# Redesigning a minibinder for the protease Prp

The target is the ribosomal processing cysteine protease Prp from Eubacteriales.

Target sequence: MISVIVNREGSSIRAIYANGHAGYADPGQDIICSAVSTLLFTSASALEDICGYDSETFFQIKGEGTEDVNLRITVPDTGDDETKDRAQVIMRTCELGLIGIARDYNDSKFKYVEIINSRTPEV

Starting binder sequence: SLDLSDDTLEGMGKAFLPVAVVAGENGASPRDVARRLRDVFAPLADGEISPDELRRAFDEIRDEIEREARRR

The predicted pose of the binder on its target:
Amino acid sequence: MISVIVNREGSSIRAIYANGHAGYADPGQDIICSAVSTLLFTSASALEDICGYDSETFFQIKGEGTEDVNLRITVPDTGDDETKDRAQVIMRTCELGLIGIARDYNDSKFKYVEIINSRTPEV
Amino acid sequence: SLDLSDDTLEGMGKAFLPVAVVAGENGASPRDVARRLRDVFAPLADGEISPDELRRAFDEIRDEIEREARRR
Repeated sequence: MISVIVNREGSSIRAIYANGHAGYADPGQDIICSAVSTLLFTSASALEDICGYDSETFFQIKGEGTEDVNLRITVPDTGDDETKDRAQVIMRTCELGLIGIARDYNDSKFKYVEIINSRTPEV
Repeated sequence: SLDLSDDTLEGMGKAFLPVAVVAGENGASPRDVARRLRDVFAPLADGEISPDELRRAFDEIRDEIEREARRR
């Protein structure tokens, strides 16, 4: 199972963490693991190209070359309001894609993707 | 500031997911597919946002990946 934690502060997505292995198919053929990874890599690339954030500061990849998904995006709290709005569009699009995977592939016997909402208190 | 409706965001997420699935089915790497997809968000940088244009851009990349796979 892949655990996806969507961390929010107020109405804003602060981070998305994806960890685990879907167990849908053999390694290299697991389309669920590939789909989750693609959504996060695309979102990270968009945050870098559109918002100007440095991926070394917001995007962590662990266990690259392994069978597991282990990816983390932490959205920087920098930039003007327009930049932050663009970042939120990117992150909400990613979240909706992840919700779509869970809805389309989970069934009554197997959960391949679980989405967990978490909150950071506002300062 | 950018003010996208909930229906627009849902449509973008729905278009985004099939691209990732089709890429995985055809053995494309997540990093390579991500490079193709990043330009779909370019209209956000210009402040010219058409939800239908964004949705169509995702669909075109999905179709392109499928066509490339069929040639092999």

All structures and outcomes here are computed predictions, not experimental measurements.

## L37T

Q: Is predicted binding to the target enhanced by the L37T variant?

A: Yes, greatly enhanced. Binder position 37, in helix 2, rests against the target's Thr42 as either leucine or threonine, while the binder's Ala20 gains contact with target Leu39. A shorter side chain may let the helices settle closer. This variant becomes the parent sequence, the basis for further edits and comparisons.

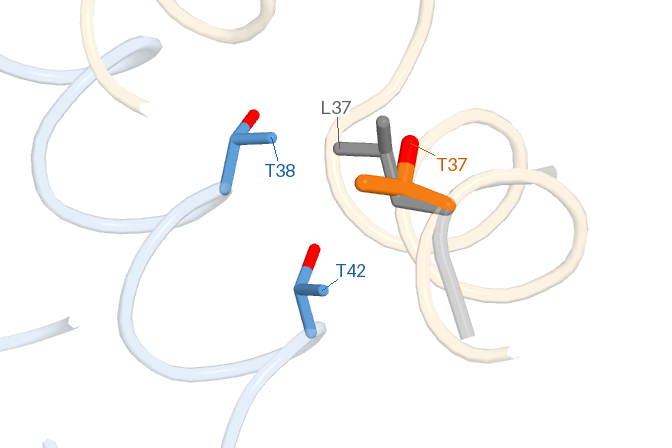
L37T beside target Thr38 and Thr42, with the old side chain gray, the new one orange and target residues blue. In every panel, a dashed line is a polar contact in that particular model; the text counts only contacts that most of the models share.

## P30L + T37S

Q: Is P30L + T37S expected to be affinity-enhancing or affinity-reducing?

A: Expected to be strongly reducing. The parent's Pro30, in helix 2, nestles against target Ser37, Thr38 and Phe41, but the variant cannot be placed reliably. Leucine may crowd that patch, or serine may fit target Thr42 less well without threonine's methyl group.

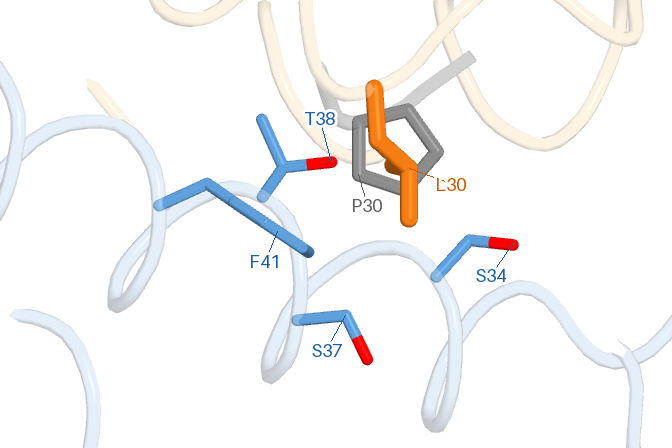
P30L near target Ser37, Thr38 and Phe41.

## T37L + L44Q

Q: Does T37L + L44Q improve modelled binding, or is it a liability?

A: It's a major liability. The parent's Leu44, in helix 2, lies against target Arg86, Val89 and Ile90, whereas the variant has no dependable docking position. The starting binder docks with Leu37, so suspicion falls on polar Gln44.

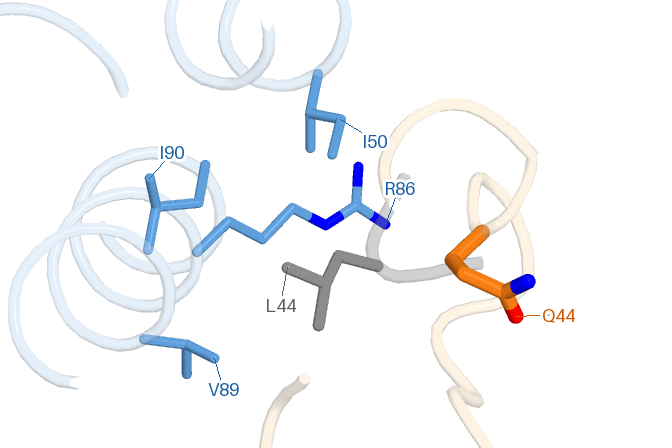
L44Q near target Arg86, Val89 and Ile90.

## L44K

Q: My colleague thinks L44K is predicted to bind more poorly than the parent sequence. Is that true?

A: Yes, far more poorly. With only binder Leu44 replaced, the model finds no convincing complex. Lysine probably brings an unwelcome charge to the hydrophobic surface of target Val89 and Ile90.

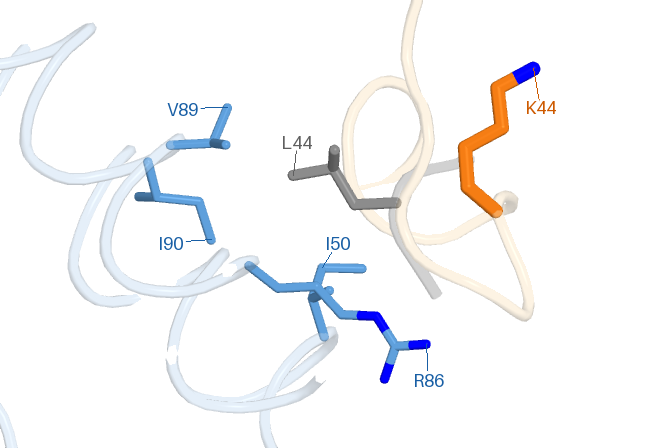
L44K overlaid on the parent's pose, near target Arg86, Val89 and Ile90.

## F16N + L17V

Q: True or false: F16N + L17V strengthens predicted binding.

A: False; it gets weaker. In binder helix 1, Phe16 spans target Leu39, Thr42, Thr93 and Cys94, and asparagine keeps only Leu39. Binder Val17 retains target Ile101 but trades Gly100 for Gly97. Lost hydrophobic coverage plausibly outweighs a new salt bridge from binder Glu10 to target Arg103.

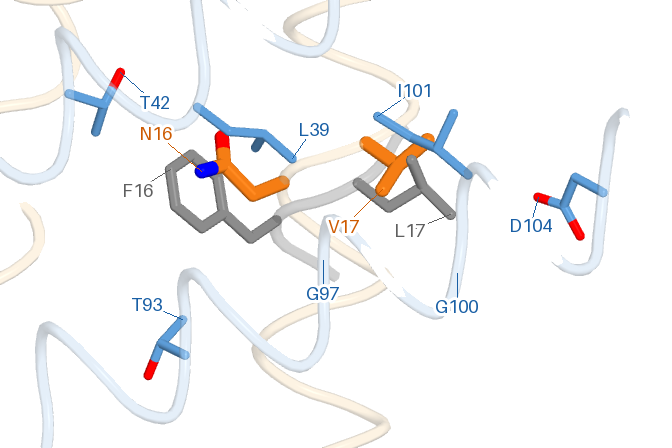
F16N + L17V among target Leu39, Thr42, Thr93, Gly97 and Ile101.

## D6Q + G24I

Q: Is the binder predicted to bind better with D6Q + G24I?

A: No, much worse, and its placement becomes uncertain. Both replacements are in helix 1. Glutamine removes the charge that pairs binder Asp6 with target Arg92, and isoleucine may be too bulky where binder Gly24 grazes target Ile31 and Ser34. Either could be responsible.

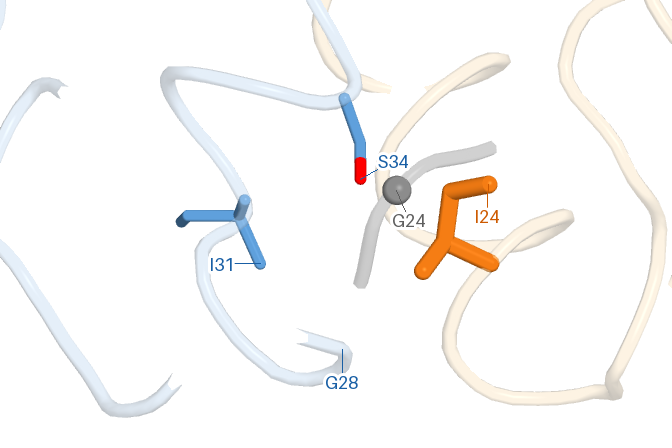
G24I beside target Gly28, Ile31 and Ser34.

## A34G

Q: Does the A34G variant enhance computed binding?

A: Yes, it is enhanced. In helix 2, binder Ala34 presses against target Phe41 and Thr42, while glycine only brushes those two and Ser45. The contacts don't explain the gain, though losing a methyl group might ease a tight fit. Gly34 joins the parent sequence.

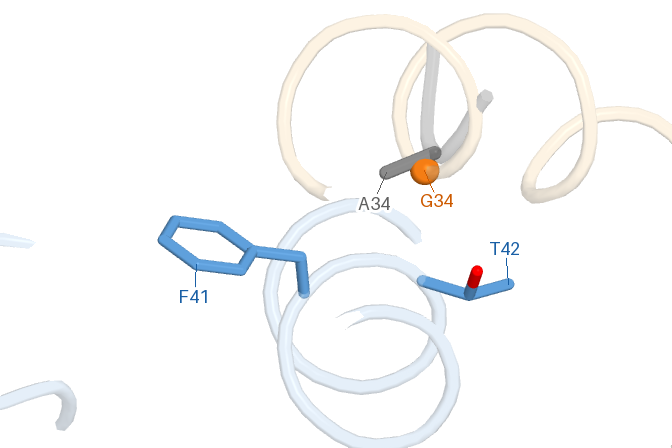
A34G beside target Phe41 and Thr42.

## G13Y

Q: Should we expect G13Y to enhance affinity or reduce it?

A: It is expected to reduce it sharply. Binder Gly13, in helix 1, skims target Thr93, Leu96 and Gly97. Tyrosine adds hydrogen bonds to target Asp104 and the backbone of Gly100 and Ile101, but binder Phe16 loses target Thr93 and Cys94. The large ring may wedge the helices apart, costing more than its new bonds return.

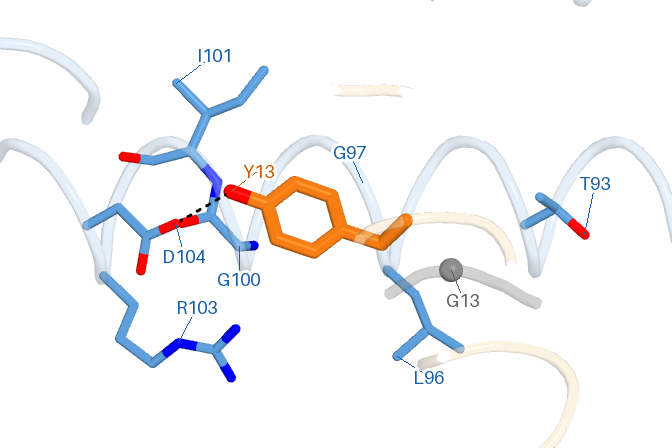
G13Y among target Gly97, Gly100, Ile101 and Asp104.

## D6E + G24A

Q: Is D6E + G24A an improvement to predicted binding, or a liability?

A: It's an improvement. Binder Asp6 has no lasting partner in the current parent, and the longer glutamate forms a salt bridge with target Arg92. Binder Ala24 fits against target Ile31, Ser34 and Ala35, where glycine makes little contact, and alanine also favors helices. Their shares of the gain are unknown, and both are carried forward.

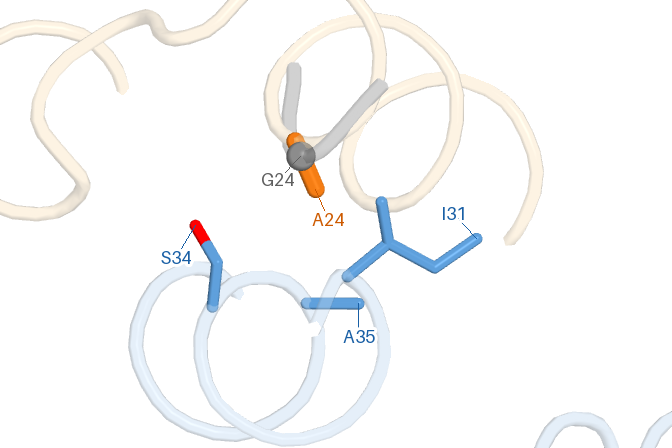
G24A beside target Ile31, Ser34 and Ala35.

## F58Y

Q: Is my colleague right that F58Y has poorer modelled binding than the parent sequence?

A: Yes, much poorer. Binder Phe58 reaches from helix 3 to target Thr93. Tyrosine gives up that contact, and binder Phe16 also loses target Thr93 and Cys94. The added hydroxyl may disturb a closely fitted, largely nonpolar cluster.

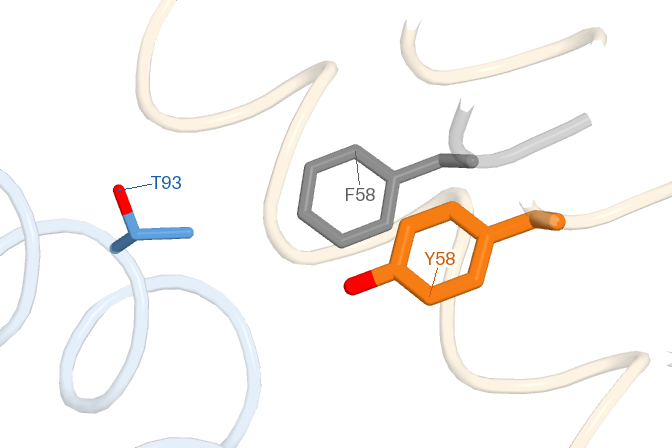
F58Y near target Thr93.

## F41L

Q: True or false: F41L strengthens computed binding.

A: False; it gets far weaker. The binder's Phe41, in helix 2, bridges target Ala46, Ile90 and Thr93. With leucine no trustworthy bound arrangement emerges, suggesting that this site needs the ring's size and shape as well as hydrophobicity.

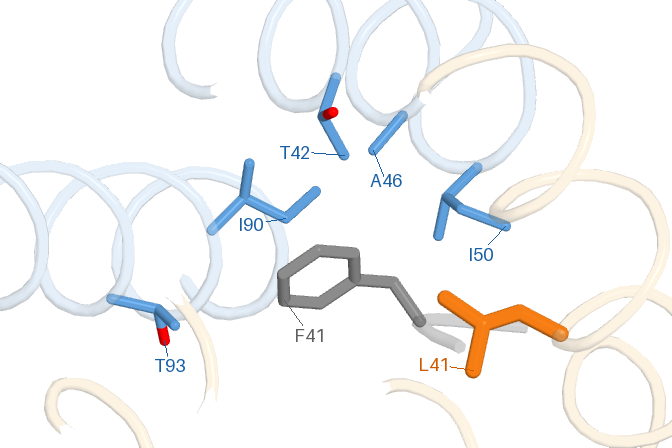
F41L overlaid on the parent's pose, among target Ala46, Ile90 and Thr93.

## F41L + P51A

Q: Does the model have the binder binding better with F41L + P51A?

A: No, far worse, again without a reliable complex. Binder Pro51, in helix 3, makes no consistent contact with the target. Losing the binder's Phe41 ring is probably explanation enough, and alanine does not rescue it.

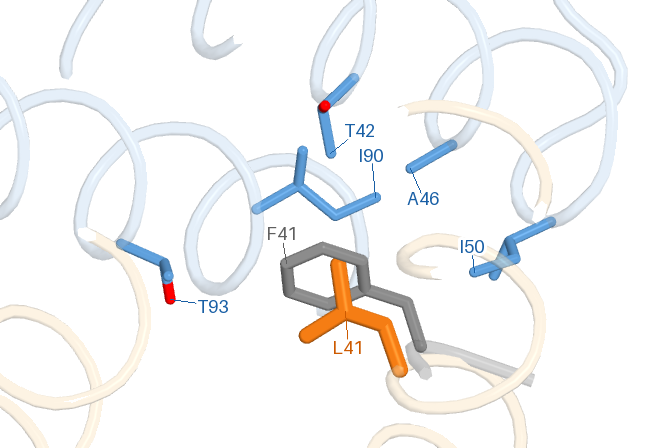
F41L near target Ala46, Ile50, Ile90 and Thr93.

## L44Y

Q: Is modelled binding enhanced in the L44Y variant?

A: No, greatly diminished. The parent's Leu44 touches target Arg86 and Val89, and its backbone hydrogen-bonds to that arginine. Tyrosine leaves the docking unresolved, perhaps because its ring is too large to preserve this geometry.

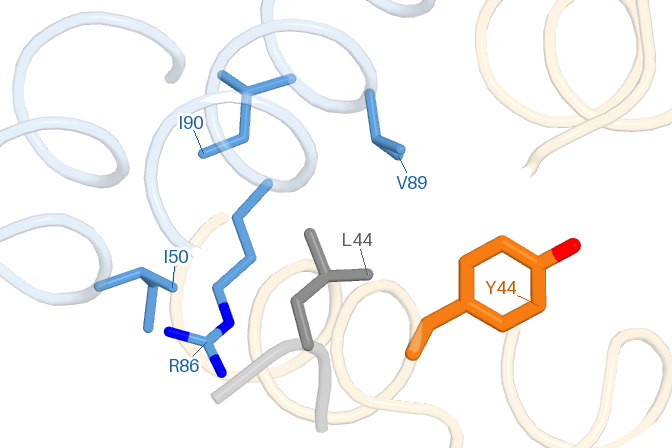
L44Y overlaid on the parent's pose, near target Arg86, Val89 and Ile90.

## F16M + E25I

Q: Is F16M + E25I expected to raise affinity or lower it?

A: Expected to lower it substantially. In helix 1, binder Met16 keeps target Leu39, Thr42 and Thr93 but loses Cys94, while binder Ile25 meets target Ile31 just as glutamate does. Binder Arg38 even gains a salt bridge to target Asp49. These modest shifts hardly explain the drop, though flexible methionine may be a poor substitute for a rigid ring.

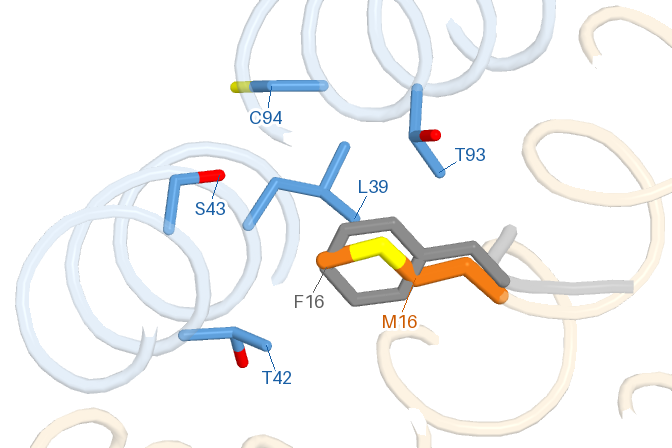
F16M among target Leu39, Thr42, Thr93 and Cys94.

## F41L + A42V

Q: Does F41L + A42V help predicted binding, or is it a liability?

A: It's a severe liability. The parent's Ala42, in helix 2, only just reaches target Ile50. Enlarging it to valine apparently cannot make up for the missing ring next door, and the variant has no clear placement.

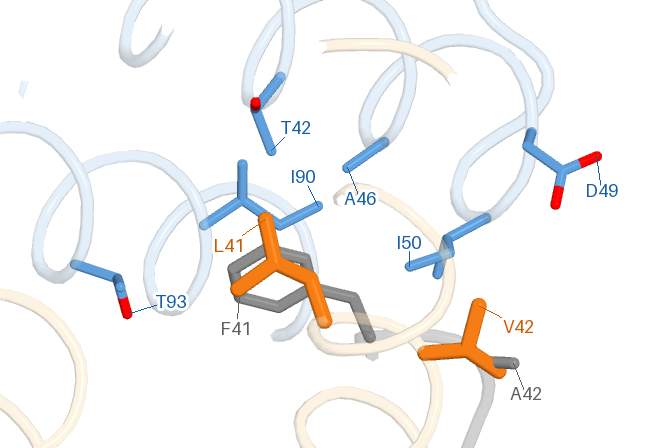
F41L + A42V near target Ala46, Ile50, Ile90 and Thr93.

## L44Q

Q: A colleague expects L44Q to bind more poorly than the parent sequence. Does the prediction agree?

A: Yes, by a wide margin. Glutamine at binder position 44 is enough by itself to leave the complex in doubt. It is close to leucine in size, so its polarity beside target Val89 is the likely problem.

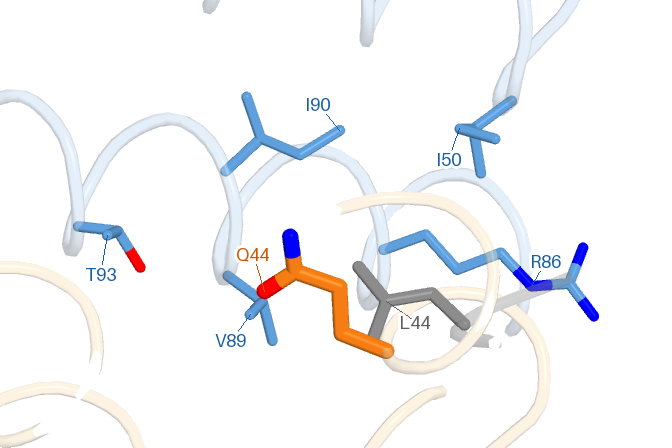
L44Q overlaid on the parent's pose, near target Arg86, Val89 and Ile90.

## V21I

Q: True or false: V21I strengthens binding in the model.

A: False; it is essentially unchanged. Binder Val21, in helix 1, lightly touches target Ala35 and Tyr105. Isoleucine sits more fully against that tyrosine, but this seems too little to matter alone. The parent sequence keeps valine.

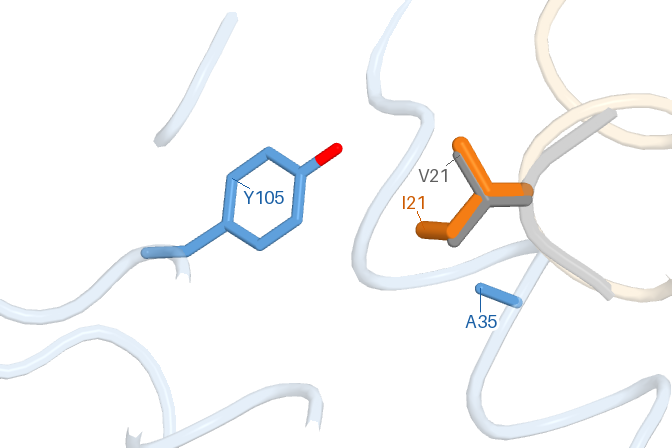
V21I beside target Ala35 and Tyr105.

## L17M + V21I

Q: Is the binder expected to bind better with L17M + V21I?

A: Yes, better. Binder Met17 keeps leucine's contacts with target Gly100 and Ile101 and adds Gly97, while binder Ile21 now engages both target Ala35 and Tyr105. Since V21I alone is neutral, methionine appears to matter, by itself or with isoleucine. Its flexible chain may follow the shallow surface left by the target's glycines. Both replacements are kept.

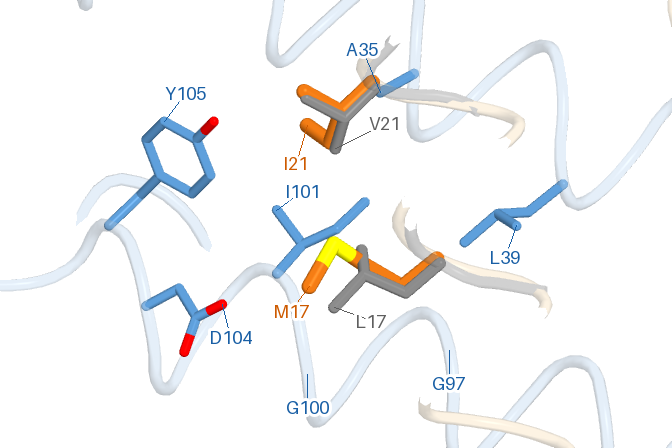
L17M + V21I among target Ala35, Gly97, Gly100, Ile101 and Tyr105.

## The resulting design

The best design overall carries D6E + L17M + V21I + G24A + A34G + L37T. It has a confidently modelled interface and is predicted to bind far better than the start.

Final sequence: SLDLSEDTLEGMGKAFMPVAIVAAENGASPRDVGRRTRDVFAPLADGEISPDELRRAFDEIRDEIEREARRR

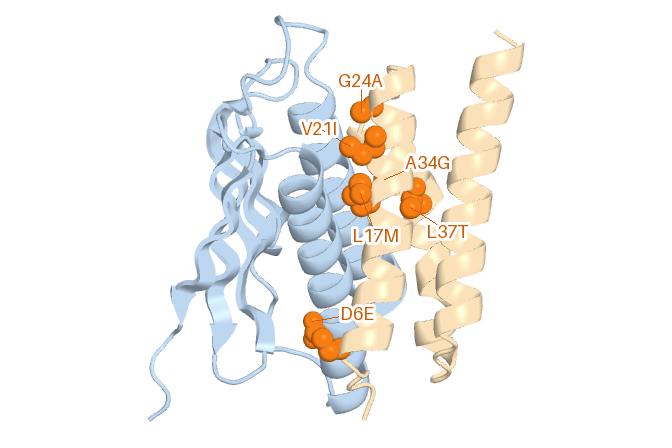
The final complex, with the target pale blue, the binder pale orange and side chains that differ from the start as orange spheres.

## What Prp wants from a binder

The predictions favor a hydrophobic center on the binder: Phe41 against target Ala46, Ile90 and Thr93, Leu44 against target Arg86 and Val89, and Phe16 and Phe58 converging on target Thr93.

Where the helices approach closely, they favor small binder residues: Gly13, Gly34 and Thr37. Along binder helix 1 they favor Met17 with Ile21, and Ala24 with Glu6, each supported only as a pair. Glu6's salt bridge does not persist in the final model.

On the binder, the predictions argue against leucine at 41, polar, charged or bulky residues at 44, and tyrosine at 13 or 58. Replacing Phe16 or Pro30, or putting isoleucine at 24, also looks risky, although each is tested only alongside another replacement. New hydrogen bonds and salt bridges do not rescue predicted binding in any variant that thins the contacts of binder Phe16, so preserve the hydrophobic fit first.